The target is a bacterial aromatic ring hydroxylase.

Target sequence: MVKKEDVMAKLKEVIDPEIGFSIVDLGLIYNVDIQNQGKKIVVDMTLTVKGCPLQYALTNMAKQKVEELEGVEEAVINLVWDPPWNPSMISDELKKRFGYATEDGK

Starting nanobody, numbered sequentially: QVQLVEYGGGSVQAGGYLRLSCVASGSTPRIGLMGWYRQAPGKERELVASIFSNGAAWYADSVKGRFTISRDNAKNTVYLQMNSLKPEDTAVYYCAALGGNRDYEAYWGQGTQVTVSS

Here is the predicted structure of the unmutated complex.
Amino acid sequence: MVKKEDVMAKLKEVIDPEIGFSIVDLGLIYNVDIQNQGKKIVVDMTLTVKGCPLQYALTNMAKQKVEELEGVEEAVINLVWDPPWNPSMISDELKKRFGYATEDGK
Amino acid sequence: QVQLVEYGGGSVQAGGYLRLSCVASGSTPRIGLMGWYRQAPGKERELVASIFSNGAAWYADSVKGRFTISRDNAKNTVYLQMNSLKPEDTAVYYCAALGGNRDYEAYWGQGTQVTVSS
């Protein structure tokens, strides 16, 4: 049965075209709900700006990536806007590489 | 290989202003995040401000309302406008950048001194 970790790994392959970072690392994935014994995946996702002209391309790419998982028959991507995205939502990996550099700058 | 070079450091009196810039050159992958760290003598390096290529910016509480970060994506340049400077802002300021899809390679400048006197 598909696990949340498998879904997140697939979503990490989806790149925000304005920033060039993964939608997972930007903190755009608010929730993953696994339904029908792993056959249906519901993802709550946001964008860095409301009304982005590429929103349908990005959500469709996320849907397609999740549907590549073995056993998944359908992925539903819900665009949500509450809470609004802000830069503090980035992943611990991005924070570590940029925000938690050691005193020697590495 | 990316090189970051800082400009605009110097000495000013408290209440003054400075504008720092940092130019990224070389073999530059997409640079999604740029920003500024500072390090005062005897203190740990701290992130001051950062800005994504889409213009979304973050500020440390100690500089909110006084510092403004901006960037020019066409020139791969980030700016820090530093107003209402205080002696505690005295530090070496380092430019930082994060680029590359998923690999997120970090780049650092050599630093520029900012000194704010009473």

Every structure and binding outcome here is a prediction, with no experimental measurement behind it.

Does L33K outperform the incumbent, our best design so far, in predicted binding? No, it is on par, so we keep the starting nanobody. This CDR1 leucine rests against target F21 and F98. Lysine preserves those contacts, presumably through its hydrocarbon stem, and adds a hydrogen bond to the target's K106 backbone. Meanwhile, binder L47 loses target F98 and binder R102 loses target E13, perhaps offsetting the gain.

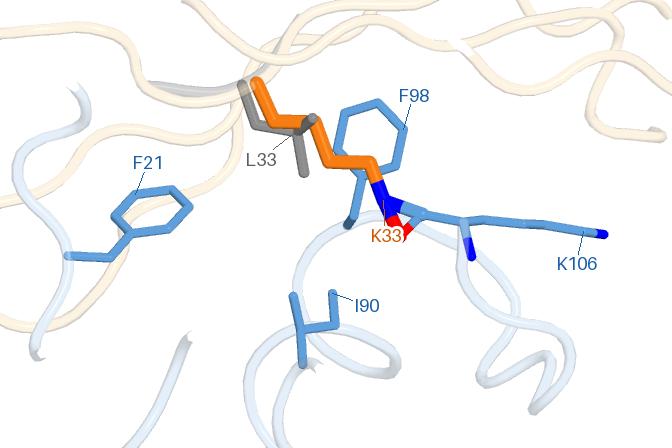
L33K beside target F21, I90, F98 and K106, with the old side chain gray, the new one orange and the target blue. These views use one predicted model apiece and draw its polar contacts as dashes; the text goes by what most predictions agree on, which may be fewer bonds.

True or false: G99T+G100A would favor predicted binding. True, and this becomes the incumbent. In CDR3, T99 grazes target F21, while A100 settles against G20 and F21, where glycine only brushed F21. Binder R102 loses target E13. Replacing glycines may stiffen the loop and add nonpolar contact, though this step cannot separate the two substitutions.

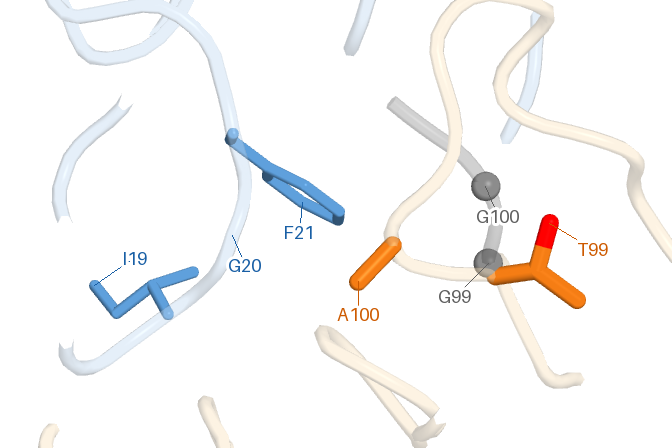
G99T+G100A near target I19, G20 and F21.

True or false: S53T+Y104W+A106L would cost some predicted binding. False; it gains, and all three carry forward. In CDR3, W104 gives up tyrosine's hydrogen bonds to target S22 and D25, but still covers F21, D25, L94 and R97, reaches E93, and makes a backbone hydrogen bond to R97. L106 meets target F98, where alanine only skimmed R97. In CDR2, T53 loses serine's bond to the target's E18 backbone. Broader nonpolar contact plausibly outweighs the lost bonds, but the credit belongs to the group.

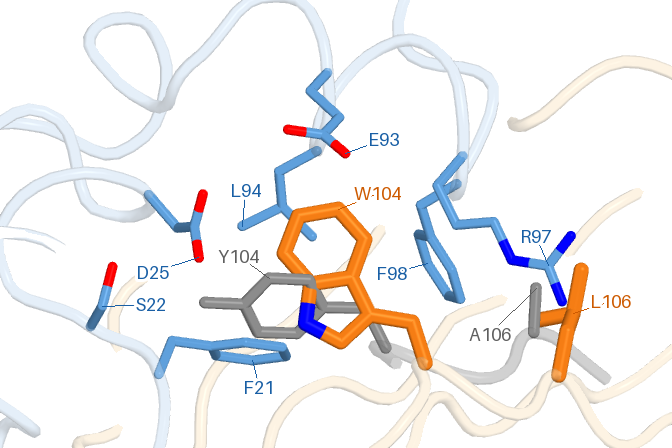
Y104W+A106L with target F21, S22, D25, E93, L94, R97 and F98.

Does G35S+L98I compromise predicted binding? Yes, severely, and the complex can no longer be modelled reliably. In the incumbent, G35 of CDR1 lies just against target F98, and L98 of CDR3 nestles among target F21, R97 and F98. An added side chain or a shifted branch could crowd this spot; we cannot tell which matters.

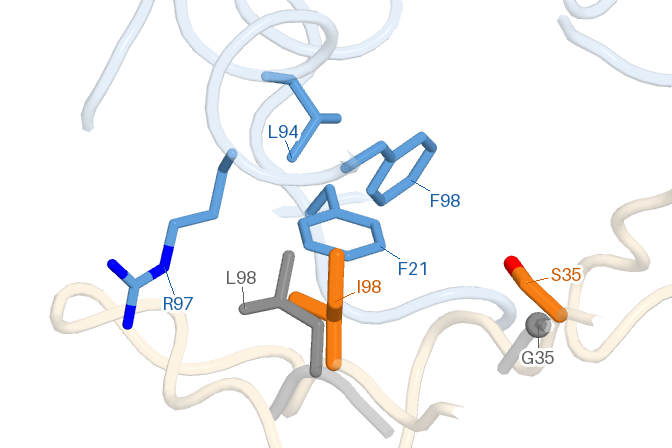
G35S+L98I near target F21, L94, R97 and F98.

How does N54T look for predicted binding? Poor; it deteriorates. Both residues at this CDR2 position lie against target E18 and I19, so the contacts do not explain the drop. Threonine's branch near the backbone may suit the loop less well.

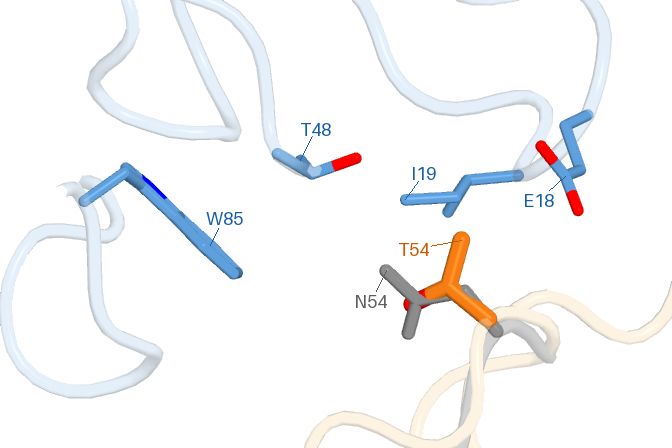
N54T with target E18, I19, T48 and W85.

Is it correct that G35W+L106M outperforms the incumbent? No, it is predicted to do far worse, with no trustworthy binding arrangement. Binder G35 and L106 both border target F98. Tryptophan in place of glycine is the likelier obstacle, and both variants enlarging position 35 fare badly, but each carries another substitution.

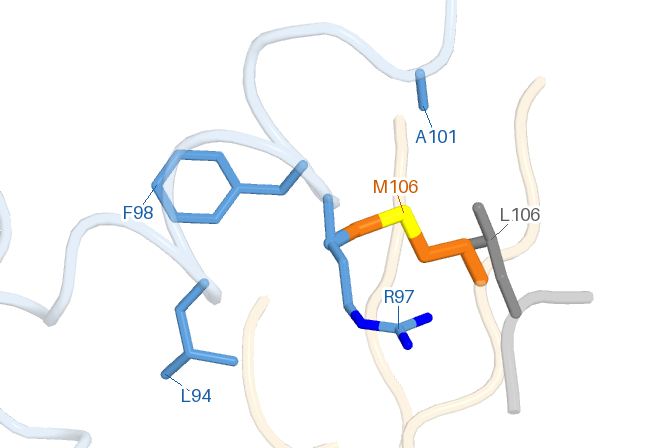
L106M near target L94, R97, F98 and A101.

True or false: A96G would favor predicted binding. True, and we have a new incumbent. Alanine at the base of CDR3 presses against target F98, whereas glycine only grazes it. Contacts alone do not explain the gain; removing a methyl group may let the target's ring or the binder's loop settle more comfortably.

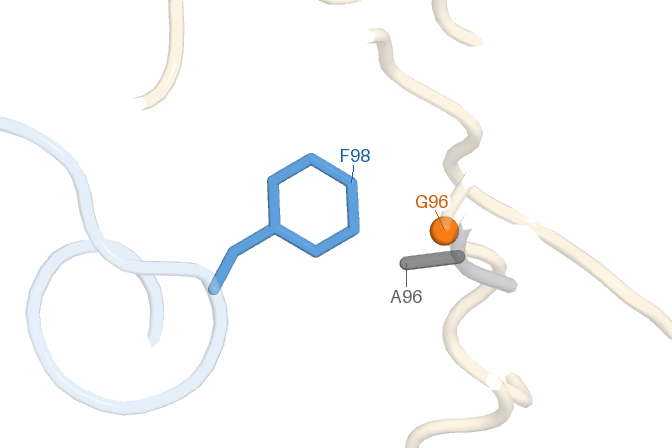
A96G beside target F98.

True or false: N54D would cost some predicted binding. True, binding is lost. Aspartate retains the contact with target I19 and the hydrogen bond to T48, but loses E18, and binder A56 loses target P87. A negative charge beside a glutamate is probably unwelcome, though neutral threonine's decline suggests that asparagine's shape matters too.

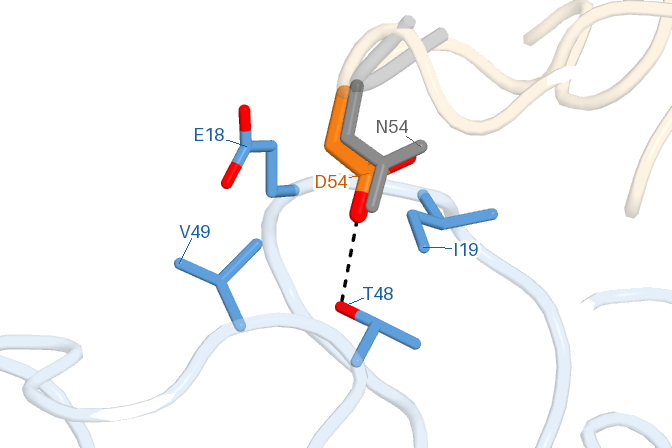
N54D with target E18, I19, T48 and V49.

Does T99E compromise predicted binding? No, it matches the incumbent, which stays. Threonine only brushes target F21, and glutamate finds no lasting partner, so this CDR3 side chain seems to contribute little directly.

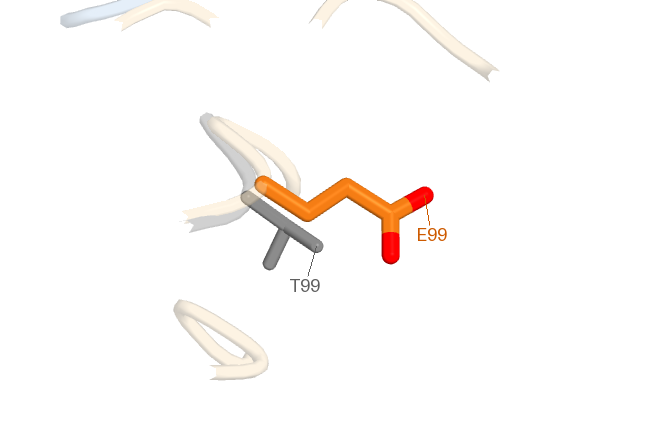
T99E, with no target residue close enough to be drawn.

How does A57P+E105D look for predicted binding? Unremarkable, with binding about unchanged and neither substitution kept. Before and after, CDR2 position 57 skims target P87 and CDR3 position 105 skims target R97. Such marginal contacts apparently tolerate a stiffer backbone and a shorter acid.

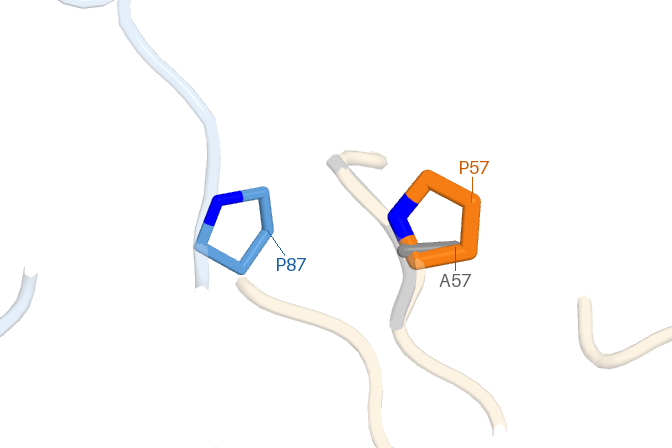
A57P beside target P87.

Is it correct that W58Y+G96W outperforms the incumbent? No, predicted binding is far worse, and the nanobody's placement becomes uncertain. In the incumbent, W58 of CDR2 leans on target Y100, and G96 borders target F98. Since glycine beats even alanine at 96, tryptophan plausibly crowds that site, although W58Y may contribute.

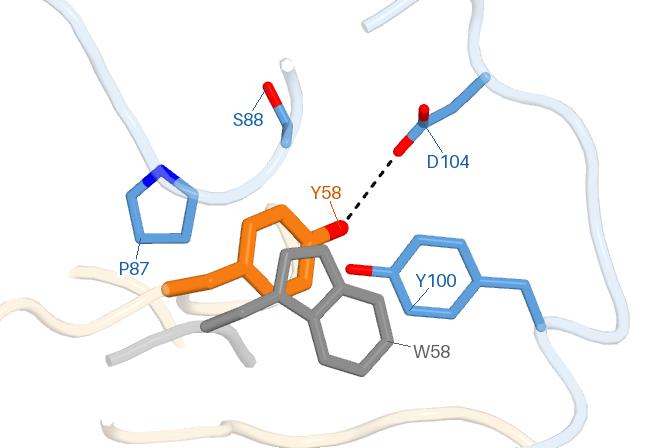
W58Y near target P87, S88, Y100 and D104.

True or false: A57P+T99E+R102E would favor predicted binding. False; it is essentially unaffected, and the incumbent stands. Binder positions 57 and 99 still just graze target P87 and F21, respectively. CDR3 position 102 has no steady partner with either charge, which probably explains why reversing it matters so little.

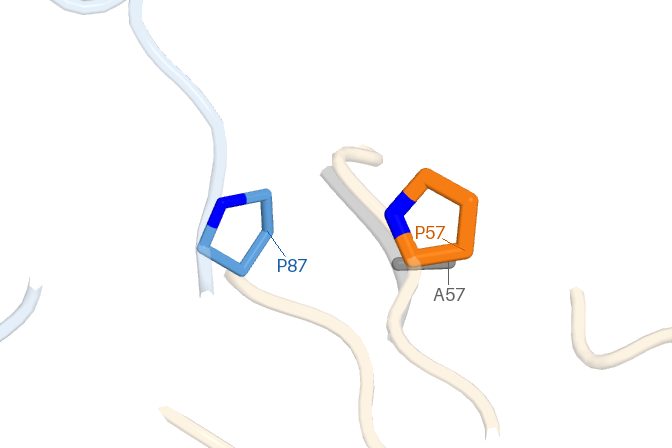
A57P next to target P87.

True or false: S50L+N54Y+G96A would cost some predicted binding. True, a great deal, and no dependable complex emerges. In the incumbent's CDR2, S50 touches target F98 and hydrogen-bonds to Y100, while N54 bonds to target T48. Larger replacements could disrupt either site. Alanine at 96 was accommodated earlier, so it is unlikely to explain the whole loss.

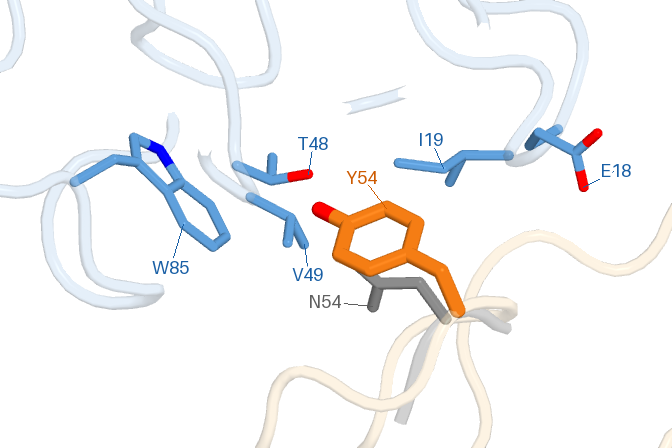
N54Y near target E18, I19, T48, V49 and W85.

Does L98M+E105H compromise predicted binding? No, it matches the incumbent without displacing it. Methionine, flexible and nonpolar, preserves leucine's contacts with target F21, R97 and F98. Histidine at binder position 105 merely brushes target R97, as glutamate did.

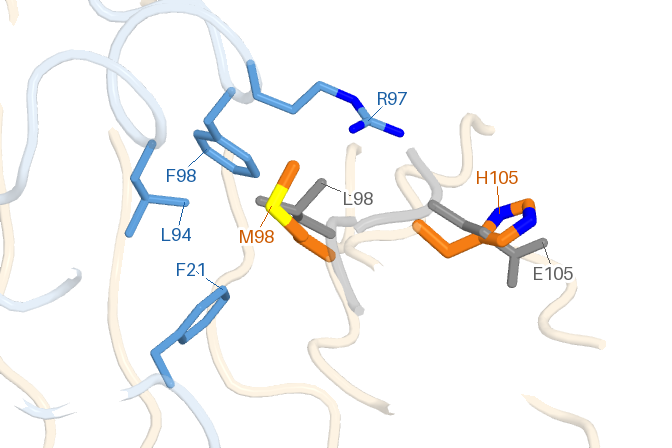
L98M+E105H with target F21, L94, R97 and F98.

How does A57P+W104R look for predicted binding? Very poor; it deteriorates sharply. Arginine forms a salt bridge with target D25 and retains the F21 contact and the backbone bond to R97, but loses tryptophan's packing against E93, L94 and R97. Because A57P is tolerated in other combinations, W104R is the likely cause: a charge pair seems a poor substitute for a broad aromatic face.

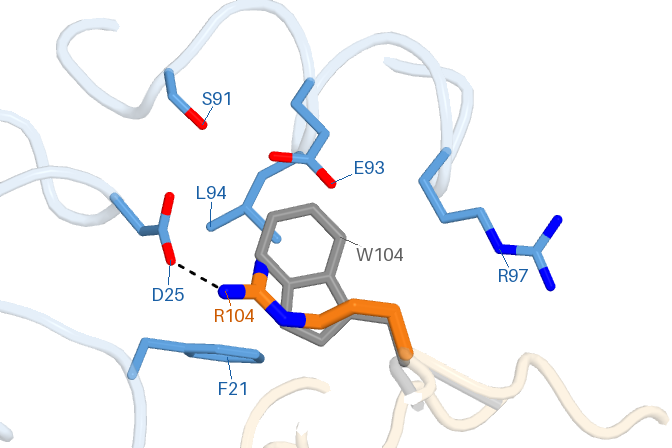
W104R with target F21, D25, S91, E93, L94 and R97.

Is it correct that L98Y outperforms the incumbent? No, it is predicted to do far worse. Tyrosine still meets target R97 and F98 and hydrogen-bonds to the R97 backbone, and binder D103 also gains a bond to R97. Yet position 98 loses target F21, and binder L106 loses target F98. The rigid ring seems to disturb a nonpolar cluster that leucine and methionine both fit.

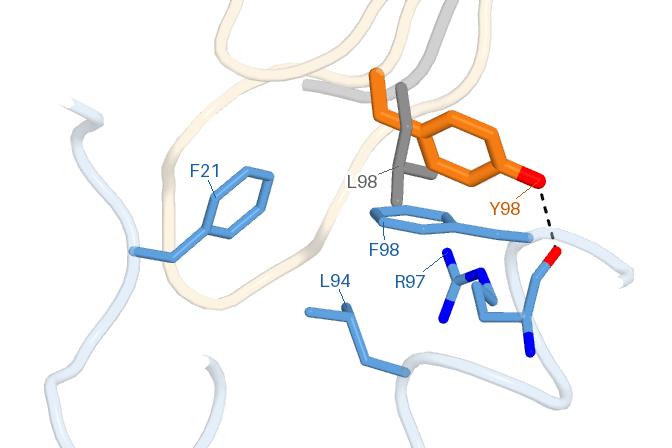
L98Y with target F21, L94, R97 and F98.

The best design therefore carries S53T+A96G+G99T+G100A+Y104W+A106L. It is predicted to bind far better than the starting nanobody, with a confidently modelled interface.

Final sequence: QVQLVEYGGGSVQAGGYLRLSCVASGSTPRIGLMGWYRQAPGKERELVASIFTNGAAWYADSVKGRFTISRDNAKNTVYLQMNSLKPEDTAVYYCGALTANRDWELYWGQGTQVTVSS

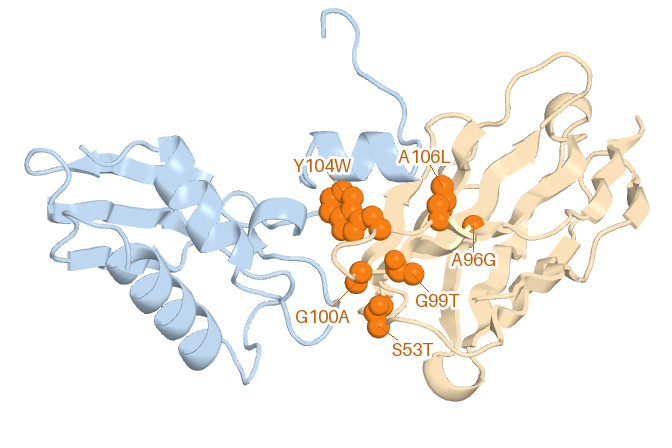
The whole final complex, with the target pale blue, the binder pale orange and side chains that differ from the start as orange spheres.

What, then, does this target want? The predictions favor close nonpolar packing around its F21 and F98. On the binder, that means leucine or methionine at 98 and a broad aromatic at 104, with W104, L106 and A100 all belonging to improved combinations. Binder L33, Y37, L47 and S50 also surround target F98. Binder F52 covers the hydrophobic patch of target I19, F21, L26, W85, P87 and I90, though no step varies it.

The predictions also favor asparagine at binder position 54, glycine at 96 and, less certainly, glycine at 35, while positions 57, 99, 102 and 105 tolerate the changes tried. They argue against bulk at 35 or 96, aspartate or threonine at 54, tyrosine at 98, and trading the aromatic surface at 104 for a salt bridge.